The binder covered a largely helical, hydrophobic surface of alpha-copaene synthase, lined with leucine and isoleucine side chains and bordered by loops that offered backbone hydrogen bonds and aromatic rings. Every structure here was modelled, and every binding verdict was predicted from the modelled interface rather than measured.

Target sequence: MKELVRYYFAEAKWRHEKHKPTTEEYIRVATMSCGYTSLIIISFLGMGNVATKEAFDWVLSQPDMVSASLIICRLTDDIVGHEFERKREHIPSSIECYTEEHNVSKRDAMYEFNNRIQGAWKDMNEGFLKPTKIPVPLLYRIFNFTRVIEVMYSKGDWYTHVGPEMQSFIKQLLIDPIPIP

Starting minibinder, 71 residues: HLERTIRVRRDEDGNVIVEVRLGDDEMTLVLPPEFGMLAAAILNGYAPGARTIRDENGRPEVEITLDPEHH

In silico complex, binder last:
Amino acid sequence: MKELVRYYFAEAKWRHEKHKPTTEEYIRVATMSCGYTSLIIISFLGMGNVATKEAFDWVLSQPDMVSASLIICRLTDDIVGHEFERKREHIPSSIECYTEEHNVSKRDAMYEFNNRIQGAWKDMNEGFLKPTKIPVPLLYRIFNFTRVIEVMYSKGDWYTHVGPEMQSFIKQLLIDPIPIP
Amino acid sequence: HLERTIRVRRDEDGNVIVEVRLGDDEMTLVLPPEFGMLAAAILNGYAPGARTIRDENGRPEVEITLDPEHH
Repeated sequence: MKELVRYYFAEAKWRHEKHKPTTEEYIRVATMSCGYTSLIIISFLGMGNVATKEAFDWVLSQPDMVSASLIICRLTDDIVGHEFERKREHIPSSIECYTEEHNVSKRDAMYEFNNRIQGAWKDMNEGFLKPTKIPVPLLYRIFNFTRVIEVMYSKGDWYTHVGPEMQSFIKQLLIDPIPIP
Repeated sequence: HLERTIRVRRDEDGNVIVEVRLGDDEMTLVLPPEFGMLAAAILNGYAPGARTIRDENGRPEVEITLDPEHH
């Protein structure tokens, strides 16, 4: 029998179960449930023989570089979403978890999360230290994916409109061949 | 060289389902609806081998066959 591997990302159900998670519990589940790992895998699929089964298995094992990417993507979403979505009151985020858990202001939470993003970028850069577990071109795909997500969130409306400028940016970073020595 | 076939569809809740065949192995990726545009943009970059097919229920599905000797 051939091995069938299925990856499902489930939404956090804290609201439904009335469980009040710690900030770390929330972030851990949110990074796993929001589909970023699946997008990284999709960005590997066009890399041909460079993207081996071993490389896909490595991504799915949640190495530090992948975890750093997920943290950057998720916390950036929560920070940007807080500026636009908090006024809608029905979408809890890591910011709300942090302020409630630590009894601090939302400004304090955003400062903490920006520091975590900076630390995650350092972890991302450390993933390039040789010897690497998978070929460097694939590591650049993860790095570039993270940059695309940051840019998309800075525009505030990326998931409903992907215009020509953003399509060109995606092409340059995620589709075009990575120059390799 | 592993042949790579990618099939993309939406389920009834609007999630993007990406089925990937890597030779004898298969993986299924589930993405929430808001990632559909980004997934499509990335997969569209691979599109020279893409075709639209119908699944067993008649729902549209995009199939992409990637030639491992041609990148």

In the starting model, the binder's third strand lay along target Ser38, Leu39, Ile41 and Ile42. The following loop reached target Tyr36 and Trp158, and the binder's helix met target Ile170 and Leu174. Each step edited the parent sequence, meaning the best design up to that point.

## Step 1: Val20Thr

Introducing Val20Thr raised predicted binding. On the second strand, valine had rested against target Leu45, whereas the similarly shaped but more polar threonine only grazed it. That lighter contact did not explain the gain. Thr20 was carried forward.

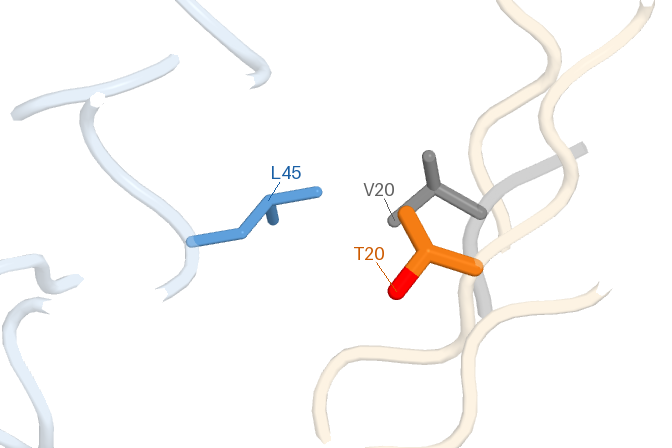
Val20Thr beside target Leu45, with the old side chain gray, the new one orange and the target's residues blue. In every panel, a dashed line is a polar contact in that particular model; the text counts only contacts that most of the models share.

## Step 2: Glu26Ala + Leu38Val

After Glu26Ala + Leu38Val, modelled binding moved downward from the parent sequence. Glu26, on the third strand, had only brushed target Glu3, while helix residue Leu38 sat among target Leu39, Met152 and Ile170. The variant could not be placed reliably. A shorter valine may have underfilled that hydrophobic patch, but the two edits were not separated.

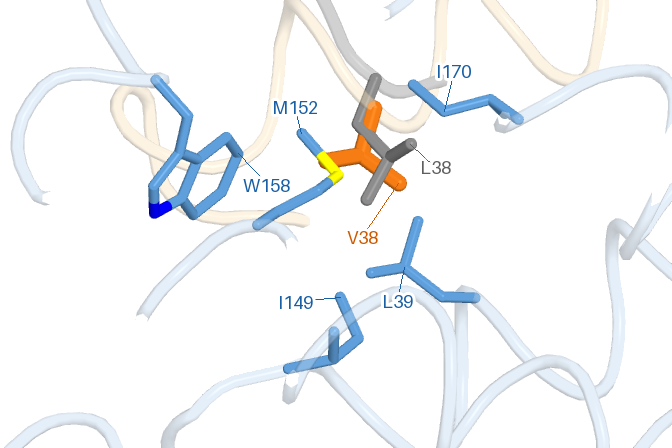
Leu38Val among target Leu39, Ile149, Met152, Trp158 and Ile170.

## Step 3: Pro68Asn

Pro68Asn was evaluated, and the verdict was a predicted loss. This loop proline had made glancing contact with target Gly48 and Asn49, and the variant's binding mode was uncertain. Such light contacts explained little, though proline's rigid ring may have steadied the loop.

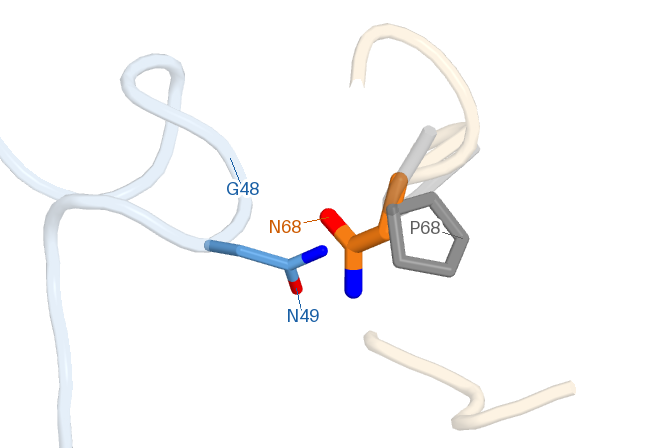
Pro68Asn near target Gly48 and Asn49.

## Step 4: Met27His + Phe35Leu

Next to the parent sequence, Met27His + Phe35Leu was predicted to bind worse. Met27, on the third strand, had touched target Val5, Ile41 and Phe56. Loop residue Phe35 had lain against target Cys34, Gly35, Tyr36, Leu39 and Trp158. With two hydrophobic contacts altered and no dependable model of the complex, this step alone could not assign the loss.

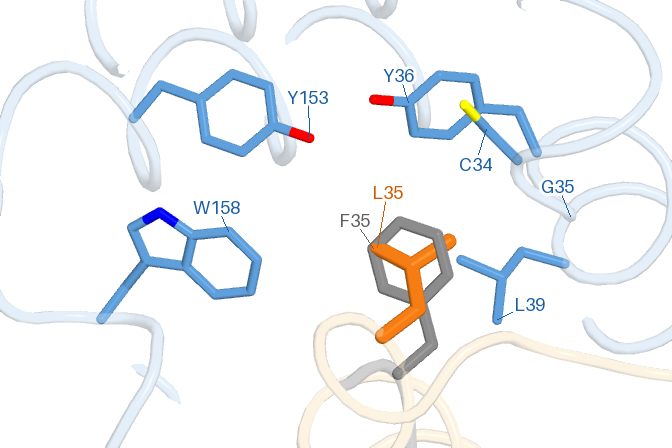
Phe35Leu with target Cys34, Gly35, Tyr36, Leu39, Tyr153 and Trp158.

## Step 5: Ile42Tyr

Ile42Tyr was classed as strongly affinity-reducing in the prediction. The binder's Ile42 had projected from its helix onto target Ile42 and Leu174. No trustworthy arrangement emerged with tyrosine, whose long, hydroxyl-tipped ring probably fitted poorly between those aliphatic side chains.

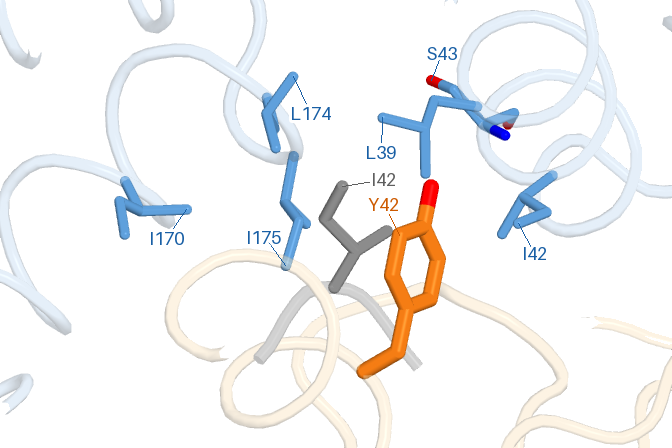
Binder Ile42Tyr facing target Leu39, Ile42, Ser43, Ile170, Leu174 and Ile175.

## Step 6: Leu29Trp

Introducing Leu29Trp sharply lowered predicted binding. Leu29 had joined the third strand to target Ile41 and Ile42, and the variant's position on the target was unresolved. The bulky indole may have kept the strand from lying close to the target helix.

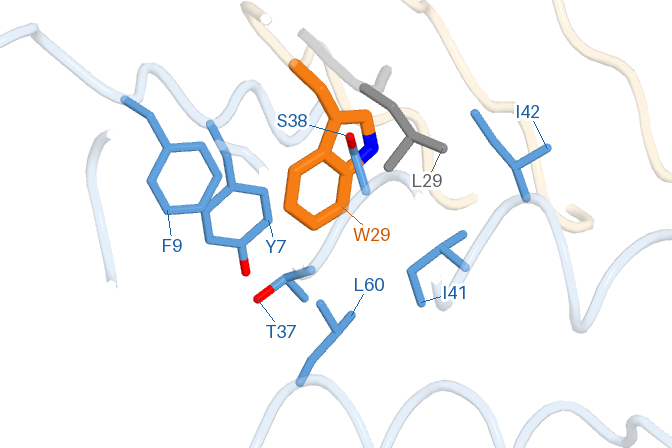
Leu29Trp and nearby target residues, including Ser38, Ile41 and Ile42.

## Step 7: Leu38Tyr

Per the model, binding fell after Leu38Tyr. Leucine's contacts with target Leu39, Met152 and Ile170 gave way to an uncertain placement. Together with step 2, this suggested a site suited to leucine's size and shape, although valine had not been tested alone.

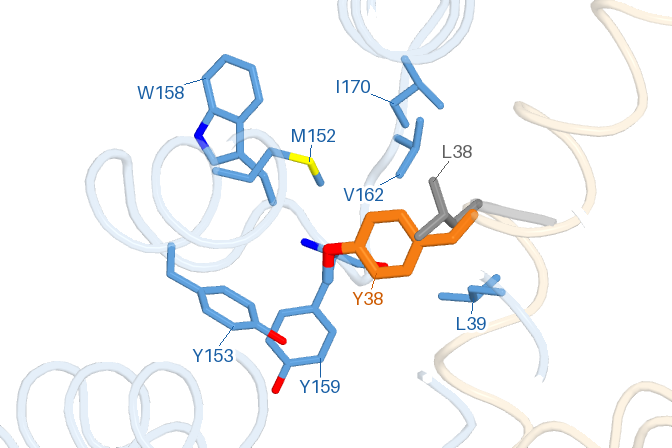
Leu38Tyr amid target residues including Leu39, Met152, Trp158 and Ile170.

## Step 8: Ile6Val + Ala39Phe

The verdict on Ile6Val + Ala39Phe was a large predicted loss. Ile6, on the first strand, had leaned on target Leu45, and helix residue Ala39 had just reached target Leu39 and Ile42. The new complex was not modelled with confidence. Crowding by phenylalanine, reduced coverage by valine, or both could have been responsible.

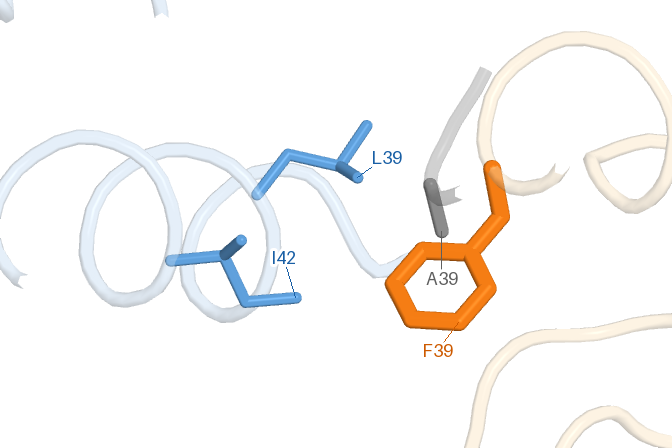
Ala39Phe opposite target Leu39 and Ile42.

## Step 9: Leu31Val

Compared with the parent sequence, Leu31Val was predicted to bind better. At the end of the third strand, leucine had contacted target Gly35, Ser38 and Leu39, of which valine kept only Leu39. Binder Leu29 also lost target Ile42. However, binder Pro32 gained target Gly35, and binder Phe35 gained target Ile149 and Tyr153, suggesting that the smaller side chain let the adjoining loop settle closer. Val31 was carried forward.

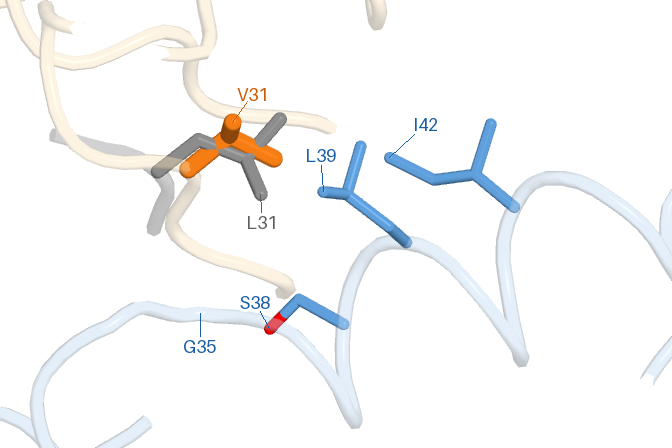
Leu31Val beside target Gly35, Ser38, Leu39 and Ile42.

## Step 10: Leu29Lys

The prediction classed Leu29Lys as strongly affinity-reducing. Leu29 had by now rested on target Ser38 and Ile41, and lysine yielded no reliable complex. Burying a charge there was probably costly. Like tryptophan, lysine pointed to a need for a medium-sized nonpolar residue.

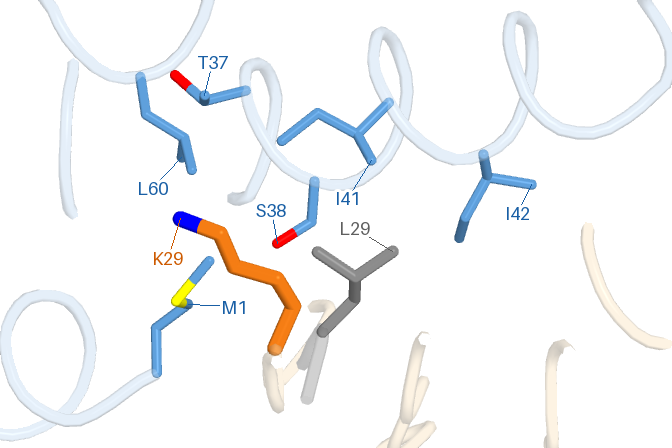
Leu29Lys laid onto the parent sequence's pose, near target Thr37, Ser38, Ile41 and Ile42.

## Step 11: Tyr46Phe

Introducing Tyr46Phe greatly lowered predicted binding. This helix tyrosine had hydrogen-bonded to the backbone of target Ser43 and touched target Leu45 and Gly46. Phenylalanine, lacking the hydroxyl, contacted target Ile42 and Gly46. The binder shifted and lost the loop contacts gained in step 9, so the penalty may have reflected this rearrangement more than the missing bond itself.

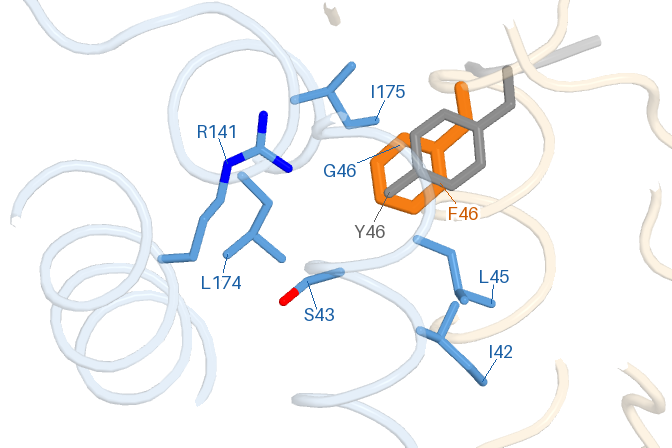
Tyr46Phe with target residues including Ile42, Ser43, Leu45 and Gly46.

## Step 12: Phe35Leu

With Phe35Leu alone, modelled binding moved upward. Leucine retained target Tyr36, Leu39 and Trp158 but gave up Ile149 and Tyr153. Binder Pro32 and Met37 also lost target Gly35 and Thr160, respectively, so the contacts offered no clear reason for the gain. The result cast suspicion on the polar histidine in step 4, although the parent sequence had since changed. Leu35 was carried forward.

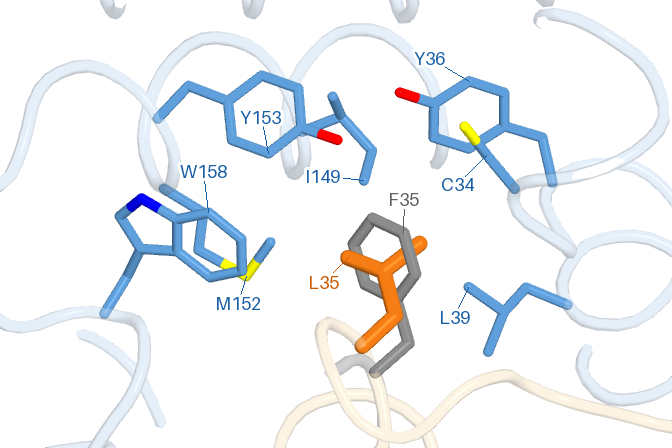
Phe35Leu among target residues including Tyr36, Leu39, Ile149, Tyr153 and Trp158.

## Step 13: Asn57Asp

Asn57Asp was evaluated, and the predicted verdict was neutral. Neither residue at this loop position held a lasting contact with the target. Binder Ile42 picked up target Ile175 without evident benefit, and the edit was not kept.

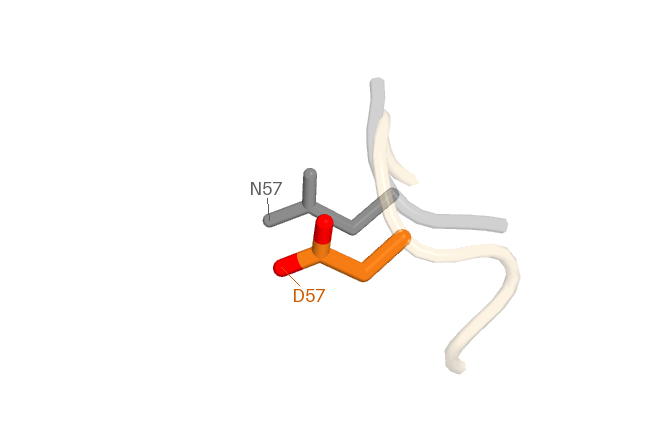
Asn57Asp, with no target residue close enough to be drawn.

## Step 14: Pro32Tyr

Next to the parent sequence, Pro32Tyr was predicted to bind far worse. Proline, just past the third strand, had touched target Cys34. Tyrosine reached target Tyr8, Ser33 and Cys34, hydrogen-bonded to target Glu11 and formed a backbone-to-backbone bond with Cys34, while binder Pro68 lost its backbone bond to target Asn49. The richer local contacts did not account for the loss; proline's restraint on the loop may have mattered more.

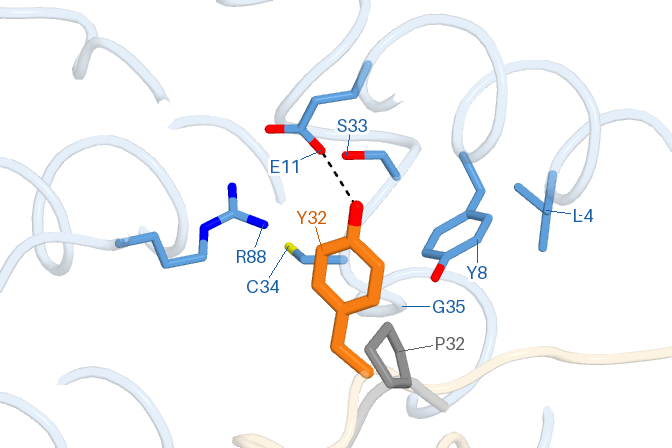
Pro32Tyr near target residues including Tyr8, Glu11, Ser33 and Cys34.

## Step 15: Leu22Thr + Met27Leu

Leu22Thr + Met27Leu was classed as affinity-enhancing in the model. On the second strand, Thr22 gave up leucine's contact with target Phe56, while Leu27 preserved methionine's contacts with target Ile41 and Phe56. Binder Arg4 and Thr20 settled against target Leu45, with Arg4 also bonding to its backbone.

These gains may have outweighed the loss of binder Asp25's salt bridge to target Lys53, binder Leu66's contact with target Leu45 and binder Pro68's bond to target Asn49. Neither edit could be credited alone, and both were carried forward.

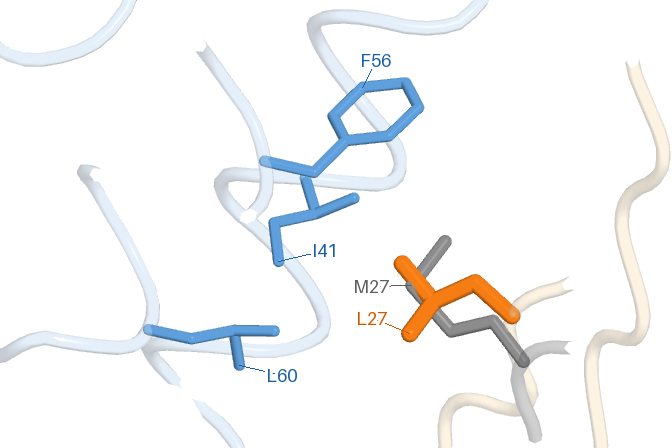
Met27Leu beside target Ile41, Phe56 and Leu60.

## Step 16: Tyr46Ile

Introducing Tyr46Ile left predicted binding about the same. Tyrosine had bonded to the backbone of target Ile42, Ser43 and Gly46 and touched target Leu45, Gly46 and Ile175. Isoleucine kept only the Gly46 packing, and binder Pro32 lost target Leu4. The hydroxyl therefore appeared dispensable in this parent sequence, and the contacts left unclear why isoleucine was tolerated when phenylalanine had not been. Tyr46 stayed.

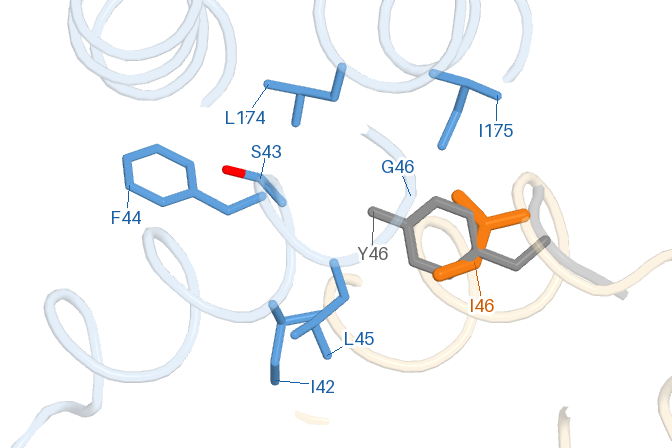
Tyr46Ile with target residues including Ile42, Ser43, Leu45, Gly46 and Ile175.

## Step 17: Glu34Asp

After Glu34Asp, modelled binding moved neither clearly up nor down. The shorter loop residue kept its contact with target Trp158 and added a salt bridge to target Arg88, while binder Pro32 lost target Leu4. The ion pair may have only repaid the cost of shedding water. The edit was not kept.

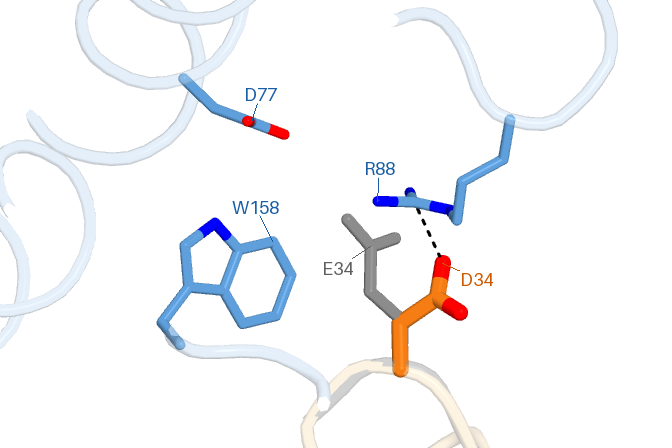
Glu34Asp near target Asp77, Arg88 and Trp158.

## Step 18: Ala39Arg + Leu43Tyr

The verdict on Ala39Arg + Leu43Tyr was a large predicted loss. On the binder's helix, Ala39 had skimmed target Leu39, and Leu43 had pressed against target Ile42. The variant could not be positioned with confidence. Both edits brought larger, more polar groups to a hydrophobic surface, and either could have disrupted it.

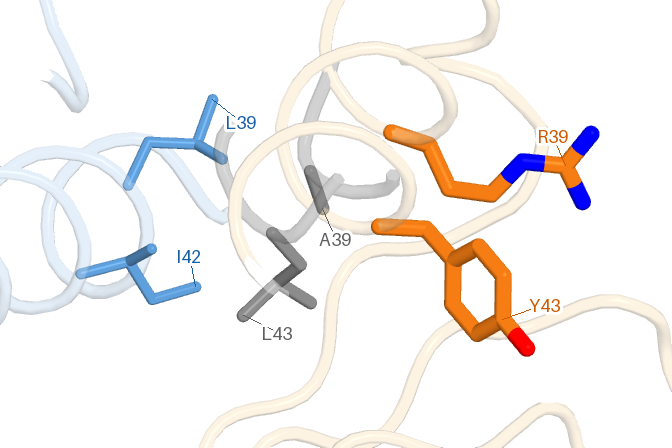
Ala39Arg + Leu43Tyr opposite target Leu39 and Ile42.

## The final design

The best design carried Val20Thr + Leu22Thr + Met27Leu + Leu31Val + Phe35Leu. It was predicted to bind far better than the start, and its interface was modelled with confidence.

Final sequence: HLERTIRVRRDEDGNVIVETRTGDDELTLVVPPELGMLAAAILNGYAPGARTIRDENGRPEVEITLDPEHH

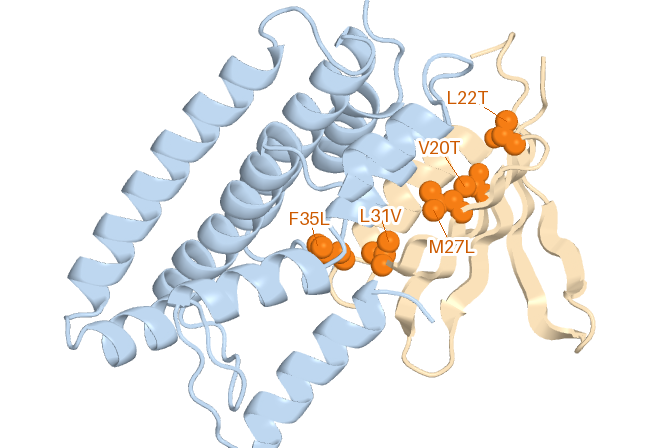
The whole final complex, with the target pale blue, the binder pale orange and the side chains that differ from the start as orange spheres.

## What this target wanted from a binder

The predictions favored moderately sized aliphatic side chains at the center of the interface. On the binder's third strand and following loop, these were Leu27 against target Ile41 and Phe56, Leu29 against target Ser38 and Ile41, Val31 against target Leu39, and Leu35 against target Tyr36 and Trp158. On its helix, they were Leu38 against target Met152 and Ile170, and Ile42 and Leu43 against target Ile42.

Around that center, the predictions favored threonine at binder position 20 and proline at 32 and 68. Binder Arg4 and Tyr46 supplied hydrogen bonds to the target backbone, although position 46 also tolerated isoleucine.

The predictions argued against aromatic residues at binder positions 29, 32, 38 and 42, lysine at 29 and phenylalanine at 46. Histidine at 27, bulk at 39 and tyrosine at 43 were also suspect, though tested only in paired edits. Extra hydrogen bonds or a new salt bridge did not guarantee better predicted binding; fitting the hydrophobic surface without crowding it appeared to matter more.